Target, a HigA family addiction module antidote protein from Desulfobulbales (possibly a single domain of it): MGAMHNPPHPGEIIKEDVLEAEGISVTEASRQLGVSRVTLSRLLNGKSGISVDMALRLSQWLGTTPELWLRMQDSCDLWQAGKTKRPKVKPLQSRETTSSPS

Starting nanobody, numbered sequentially along the chain: EVQLVESGGGLVQAGGSLRLFCAASGFTSSKGLMAWLRQAPGKRREWVALISSRGRAYYADSVKDRFTISRDNAKNTVSLQMNSLKPEDTAIYFCARVRAGRGELWGQGTQVTVSS

Predicted starting complex, target first:
């Protein structure tokens, strides 16, 4: 996955490209996925991310791999997190052998 | 009637490029989640690339930075530009509409063979 400007939340993809595109209600989608409507609604509205359990359910439901959904979540999280400054972290330093004079 | 027809496959040497095309009929491909998959001999079918209705693309790790999925809404087609091809990319490539509660809709596929 290359760098992506403002990558979509996985919930947005499911809402727009699956539910709206297929004309499936949140109620019916939650029934088919075997999750509560509240759980699905939070995902669709970006109030929660994709869990491993949800990724597995989505992969069965849509014929994808679960890694697809998890990578989307990671891309979204990384982009959002990149908007916040962080303390600088130095690379791990190699241990040096020092010759001690005595 | 809903159909997907793949084309553009062929024989190419390692390091070469090919462009695959998927022509959709009976539905508007820009309104849904479209994908390319592939199946090599003796292996399971694997997902390769995905394009959302908003035009955002996602790739399998094995092909990212080498393959590009795109959509031409005027022609109702989805394409896959494949650069820096490797023998391990040899497979039948399928275009699919990703659909809820149903199996993916597949075309007949197009053969890509990459010689070393």
């Amino acid at each position: 996955m290359g760098a992506m400007h403002n990558p979509p939340h996985p919930g947005e993809i499911i809402k727009e490209d699956v539910l709206e595109a297929e004309g499936i209600s949140v109620t019916e989608a939650s029934r088919q996925l075997g999750v509560s409507r509240v759980t699905l609604s939070r995902l669709l509205n970006g109030k929660s991310g994709i869990s491993v359990d949800m990724a597995l359910r989505l992969s069965q439901w849509l014929g994808t791999t679960p890694e697809l959904w998890l990578r989307m979540q990671d891309s979204c999280d990384l982009w959002q997190a990149g908007k916040t400054k962080r303390p600088k972290v130095k690379p791990l330093q190699s241990r040096e052998t020092t010759s001690s004079p005595s | 009637e809903v159909q997907l027809v793949e084309s553009g496959g062929g024989l190419v040497q390692a390091g070469g490029s090919l462009r695959l095309f998927c022509a959709a009929s009976g539905f508007t491909s820009s309104k849904g989640l479209m994908a390319w998959l592939r199946q090599a001999p003796g292996k399971r079918r694997e997902w390769v690339a995905l394009i959302s209705s908003r035009g955002r693309a996602y790739y399998a790790d094995s092909v990212k930075d080498r393959f590009t999925i795109s959509r031409d809404n005027a022609k109702n087609t989805v394409s896959l530009q494949m650069n820096s091809l490797k023998p391990e990319d040899t497979a039948i490539y399928f275009c699919a509409r990703v659909r809820a509660g149903r199996g993916e809709l597949w075309g007949q596929g197009t053969q890509v063979t990459v010689s070393s």

All structures and binding effects described here are computed by a structure prediction model, not measured in a laboratory.

## Candidate 1: L33K/R99H

L33K/R99H is far inferior to the starting design by the score. In the starting nanobody, L33 in CDR1 rests against target I13 and D17, and R99 in CDR3 forms a salt bridge with target E22. The variant cannot be placed reliably on the target. Burying a lysine or losing the arginine's charge could each be responsible.

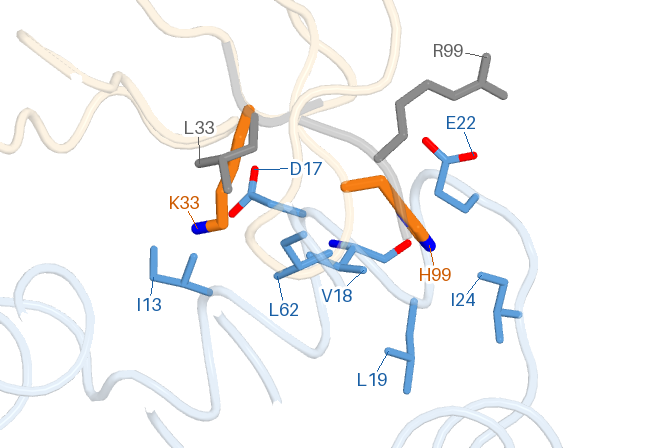
L33K/R99H overlaid on the earlier pose near target I13, D17 and E22, with old side chains gray, new ones orange and target residues blue. Only one of the repeated predictions is pictured each time, with dashes for its possible hydrogen bonds; the text counts only contacts that most of the models share.

## Candidate 2: S52H/A57M

With S52H/A57M, predicted affinity decreases. Both CDR2 residues originally make only glancing contact, S52 with target I13 and D17, and A57 with target M4. Larger side chains may not fit here, though the modelled complex is too uncertain to show a clash.

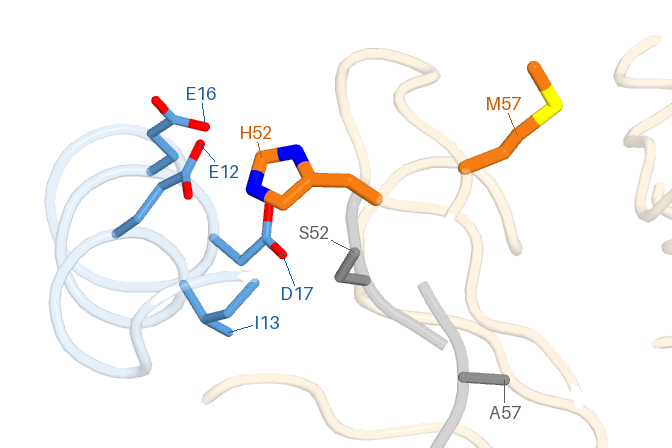
S52H/A57M beside target E12, I13, E16 and D17.

## Candidate 3: K31R/Y58S

K31R/Y58S leaves predicted affinity essentially unchanged, and the starting design remains the current lead. Position 31 in CDR1 grazes target A21 as either lysine or arginine. In CDR2, Y58 lies against target M4, P8 and M72, whereas serine makes no lasting contact. The ring therefore seems dispensable in this design.

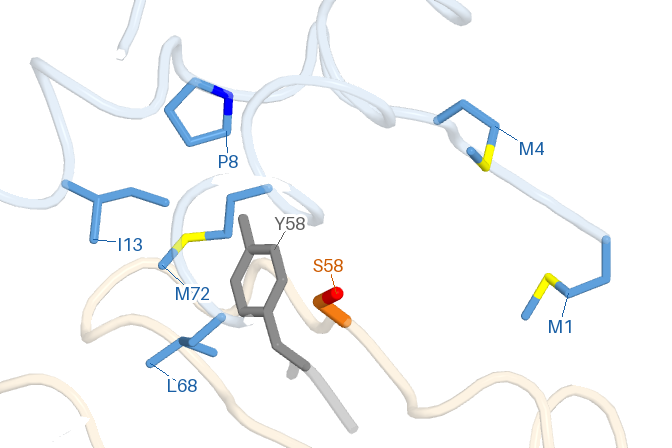
Y58S with target M4, P8 and M72.

## Candidate 4: S52Y/Y58R

The S52Y/Y58R variant is less likely to bind, by the model, and has no well-defined pose. Tyrosine again adds bulk at 52, next to target I13 and D17. Arginine at 58 brings a positive charge to a largely nonpolar patch near target R71. Either could be unfavorable.

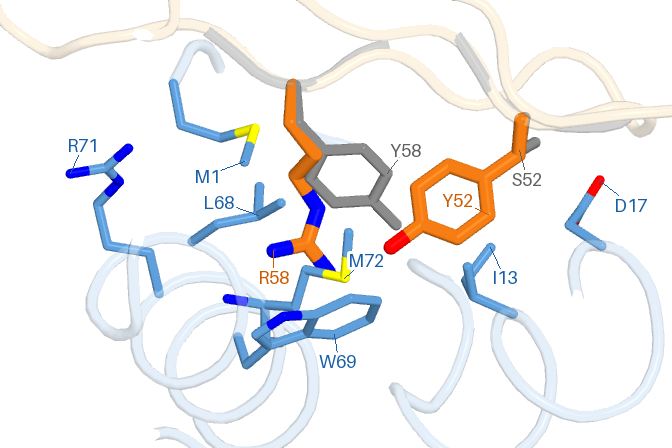
S52Y/Y58R overlaid on the earlier pose near target I13, D17, R71 and M72.

## Candidate 5: Y58F/G101S

Y58F/G101S is predicted to bind more tightly and becomes the current lead. F58 keeps the ring's contacts with target P8 and M72. In CDR3, G101 only brushes target W61, but S101 hydrogen-bonds to target E22 through both backbone and side chain. The backbone of binder A100 also bonds to E22, while binder R97 and R99 lose their salt bridges to it. This new hold on the carboxylate may explain the gain, although neither edit is tested alone.

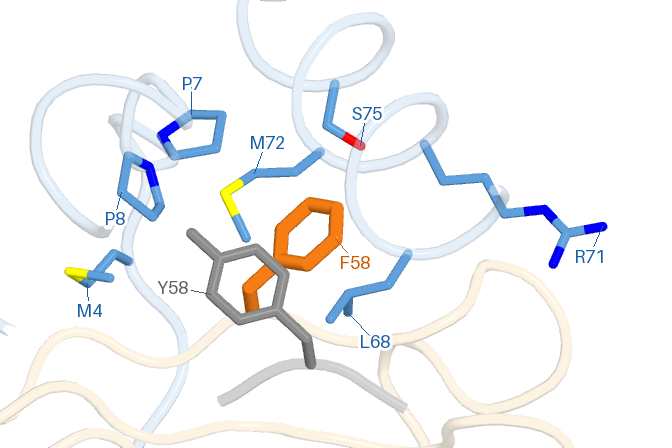
Y58F with target P8, L68 and M72.

## Candidate 6: L33F/F58Y

Predicted affinity decreases sharply with L33F/F58Y, and the model settles on no dependable pose. Tyrosine at 58 is already tolerated in the starting design, so suspicion falls mainly on position 33. A rigid ring may be too large for the space leucine fills against target I13 and D17.

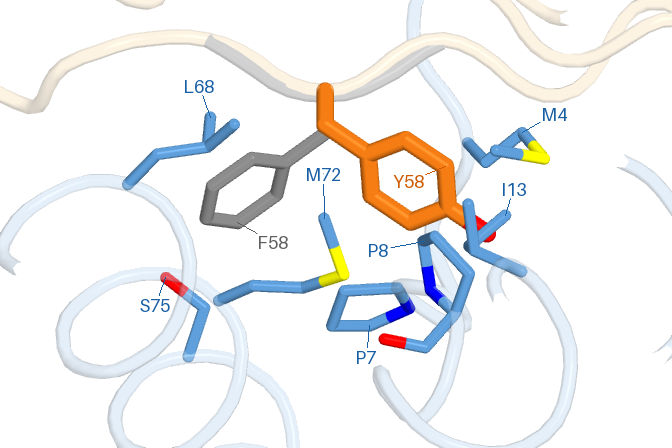
F58Y overlaid on the earlier pose near target M4, P8 and M72.

## Candidate 7: R56Y/F58D

R56Y/F58D is superior by the score and takes over as the current lead. In CDR2, R56 contacts target M4 and P8 and hydrogen-bonds to the backbone of target N6. Y56 gives up that bond but covers M4, P8 and M72, much as F58 did. D58 instead meets target L68 and forms a salt bridge with target R71.

The pose shifts, bringing binder S52 against target I13 and giving binder R54 an additional salt bridge, to target E12. The edits appear complementary, with a ring on the nonpolar patch and an acid beside the arginine.

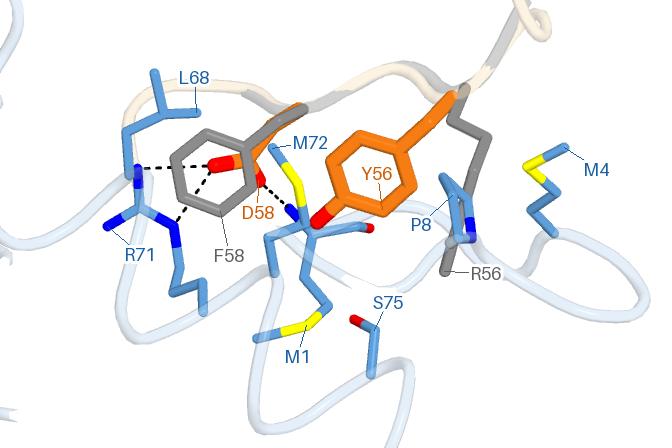
R56Y/F58D near target M4, P8, R71 and M72, with the old binder overlaid on the new pose.

## Candidate 8: Y59N/R99Q

By the score, Y59N/R99Q is level with the current lead and is not kept. Position 59 in CDR2 scarcely reaches target R71 before or after. R99 leans on target E22, while Q99 only skims target E22, W61 and L62. Binder D58 also loses contact with target L68. With its salt bridge already gone, R99 apparently does not need its charge.

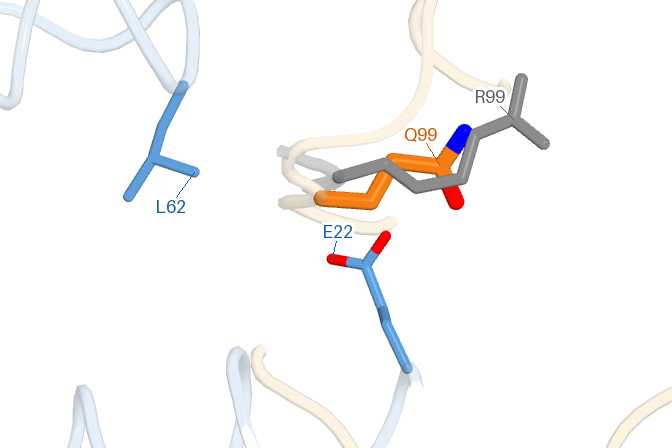
R99Q beside target E22 and L62.

## Candidate 9: R54L/D58R

The model predicts that R54L/D58R binds much more weakly. R54 in CDR2 touches target P8 and forms salt bridges with target E12 and E16, whereas leucine merely rests on E12. R58 still contacts target L68, but places a positive charge against target R71, the former partner of D58. Losing charge pairing at both sites probably accounts for the drop.

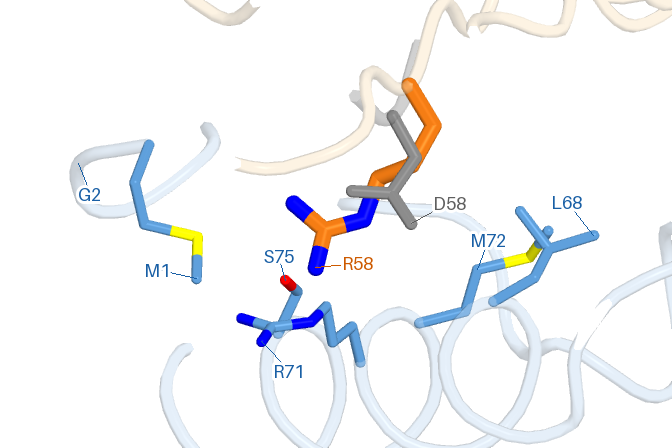
D58R with target L68, R71 and M72.

## Candidate 10: G32M/A100K

G32M/A100K is inferior by the score. In CDR1, G32 sits lightly by target D17, while methionine reaches target A21. A100 contacts target W61 and bonds to target E22 through its backbone, and lysine trades both for a backbone hydrogen bond with target L62. Small residues may let these loops sit closer to the target.

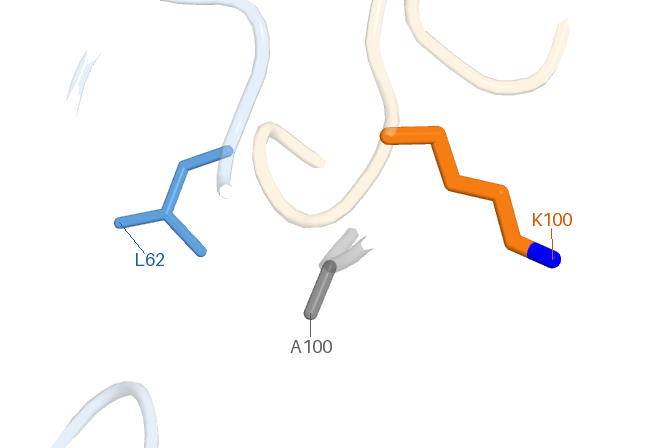
A100K beside target L62, with the old binder overlaid on the new pose.

## Candidate 11: S53P/R54Y

S53P/R54Y is much less likely to bind, by the model, which finds no convincing placement for it. S53 in CDR2 hydrogen-bonds to target D17 through its backbone and hydroxyl, and proline can donate neither bond. Tyrosine at 54 cannot replace the salt bridges to target E12 and E16. Together, the edits likely strip CDR2 of its grip on this acidic helix.

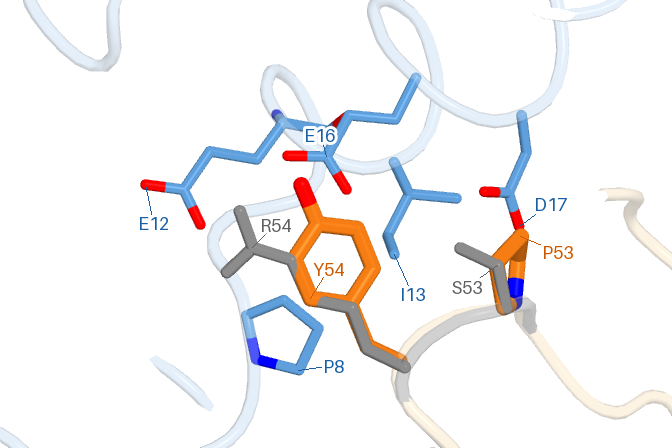
S53P/R54Y overlaid on the earlier pose near target E12, E16 and D17.

## Candidate 12: R54K/D58Y

Predicted affinity holds steady with R54K/D58Y, so the current lead stays. K54 preserves both salt bridges to target E12 and E16, suggesting that charge matters most here. Y58 gives up the bridge to target R71 but lies against target M4, I13, L68 and M72, and binder framework residue D61 pairs with R71 instead. Binder S52 loses target I13, and binder Y56 loses target M72. The gains and losses seem to cancel.

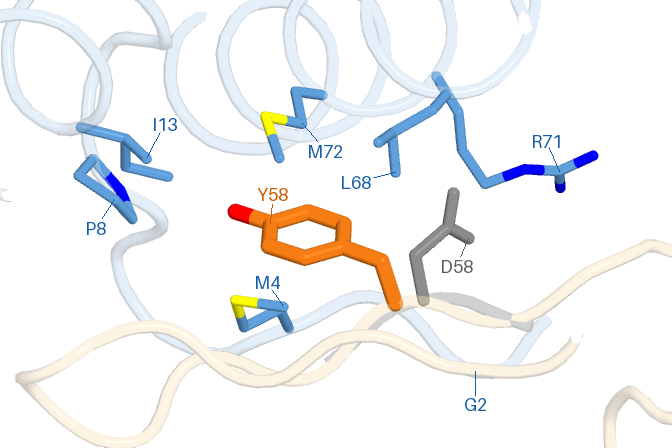
D58Y among target M4, I13, L68, R71 and M72.

## Candidate 13: R54E/Y56L

R54E/Y56L brings a large decrease in predicted affinity. E54 replaces the two salt bridges with a negative charge close to target E16. L56 retains target M4 and M72 but no longer reaches target P8. Repulsion is the likelier cause, though the reduced packing may contribute.

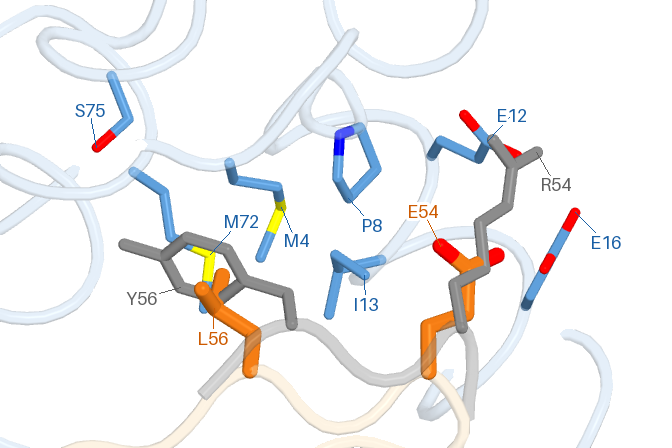
R54E/Y56L near target M4, P8, E12, E16 and M72.

## Candidate 14: L33Y/R54T

By the score, L33Y/R54T is far inferior to the current lead, and its pose is unresolved. Tyrosine puts another ring where leucine fits against target I13 and D17. Threonine is too short and lacks the charge to pair with target E12 and E16. Both edits resemble earlier unfavorable ones, so their shares cannot be separated.

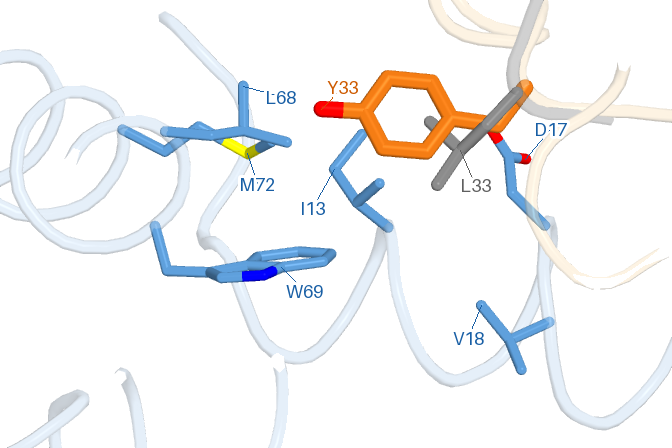
L33Y with target I13, D17, V18 and W69.

## Candidate 15: L33V/S101I

L33V/S101I is predicted to bind more weakly. The shorter V33 keeps target D17 but loses target I13. In the current lead's pose, S101 hydrogen-bonds to target Q32 and, backbone to backbone, to target W61, while isoleucine only leans on target E22. Binder K31 gains contact with target A21, and binder G32 a backbone bond to D17, but these apparently do not compensate.

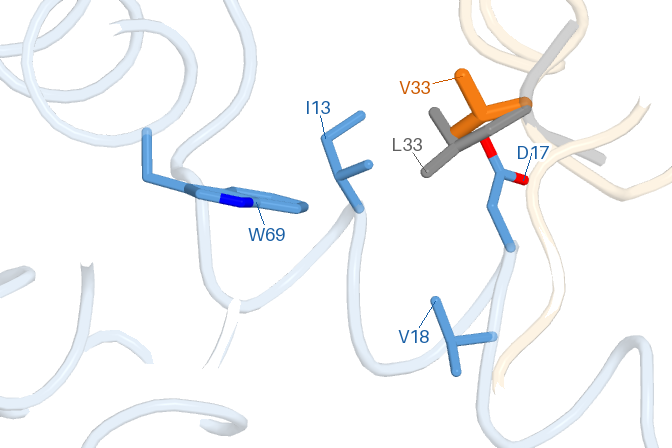
L33V beside target I13, D17, V18 and W69.

## Candidate 16: S52T/G55R

Predicted affinity increases with S52T/G55R, making it the current lead. T52 sits against target I13 as serine did, with one extra methyl group. Position 55 in CDR2 only grazes target M4 as either glycine or arginine, so the direct contacts explain little. Nearby, binder K31 now meets target E16, binder R54 reaches target I13, and the backbone of binder G32 bonds to target D17. The loops may be seating more snugly on this helix.

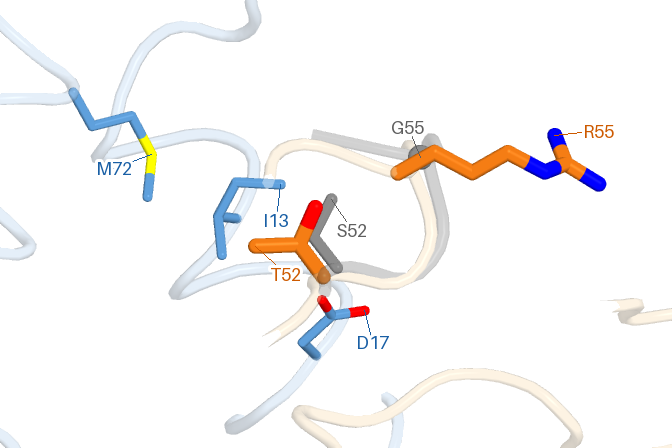
S52T/G55R near target I13, D17 and M72.

## Candidate 17: L50I/S53D

The model rates L50I/S53D less likely to bind than the current lead. Position 50 in CDR2 contacts target L68 as either leucine or isoleucine. D53 keeps the backbone bond to target D17, but loses the side-chain bond and sets one acid beside another, plausibly the main cost. Binder G32 loses its bond to D17, and binder R54 leaves target P8 and I13. New contacts between binder framework residue W47 and target G63 do not appear to offset this.

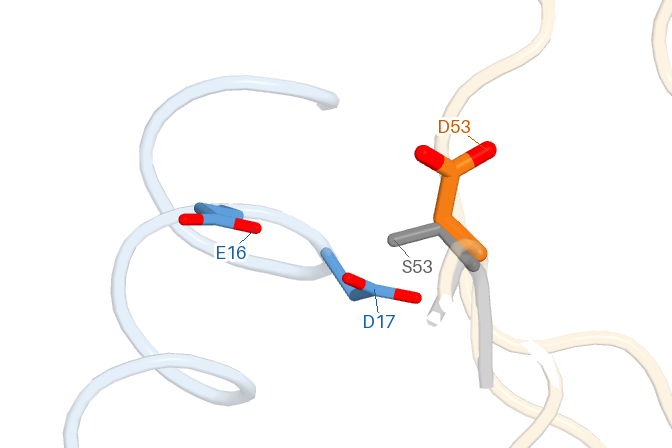
S53D beside target E16 and D17.

## What this target wants

The best design is candidate 16, which differs from the start by S52T/G55R/R56Y/Y58D/G101S. It is far superior to the start by the score, and its predicted interface is confident.

Final sequence: EVQLVESGGGLVQAGGSLRLFCAASGFTSSKGLMAWLRQAPGKRREWVALITSRRYADYADSVKDRFTISRDNAKNTVSLQMNSLKPEDTAIYFCARVRASRGELWGQGTQVTVSS

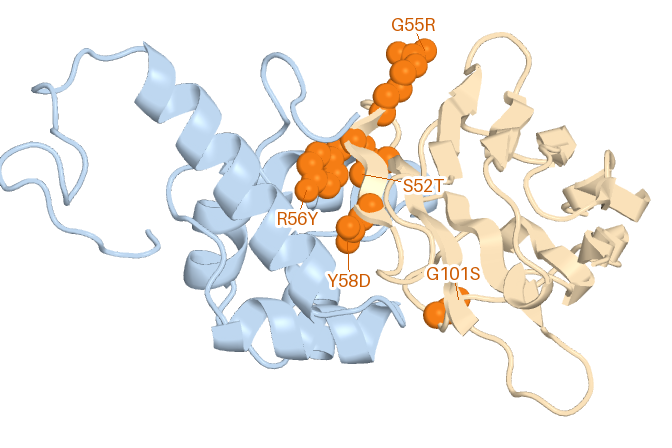
The final complex, with the target pale blue, the binder pale orange and side chains that differ from the start as orange spheres.

Because the edits come in pairs, preferences at single positions remain inferences. Along the acidic helix bearing target E12, E16 and D17, the predictions favor positive charges and hydrogen-bond donors. The binder supplies arginine or lysine at 54, serine at 53, the backbone of G32, and K31, which pairs with E16 in the final model. Beside these, the predictions favor leucine at 33, against target D17 and W69, and a compact serine or threonine at 52, against target I13.

On the nonpolar patch of target M4, P8, L68 and M72, they favor tyrosine at binder position 56, supported by L50. Position 58 is more permissive: aspartate pairs with target R71, but an aromatic ring is also tolerated. In CDR3, the favored arrangement has V98 on target L62, a small A100 by target W61 and E22, and a small polar serine at 101.

The predictions argue against rings, lysine or valine at binder position 33, bulk at 32, 52 or 100, proline or aspartate at 53, loss of the positive charge at 54, and arginine at 58.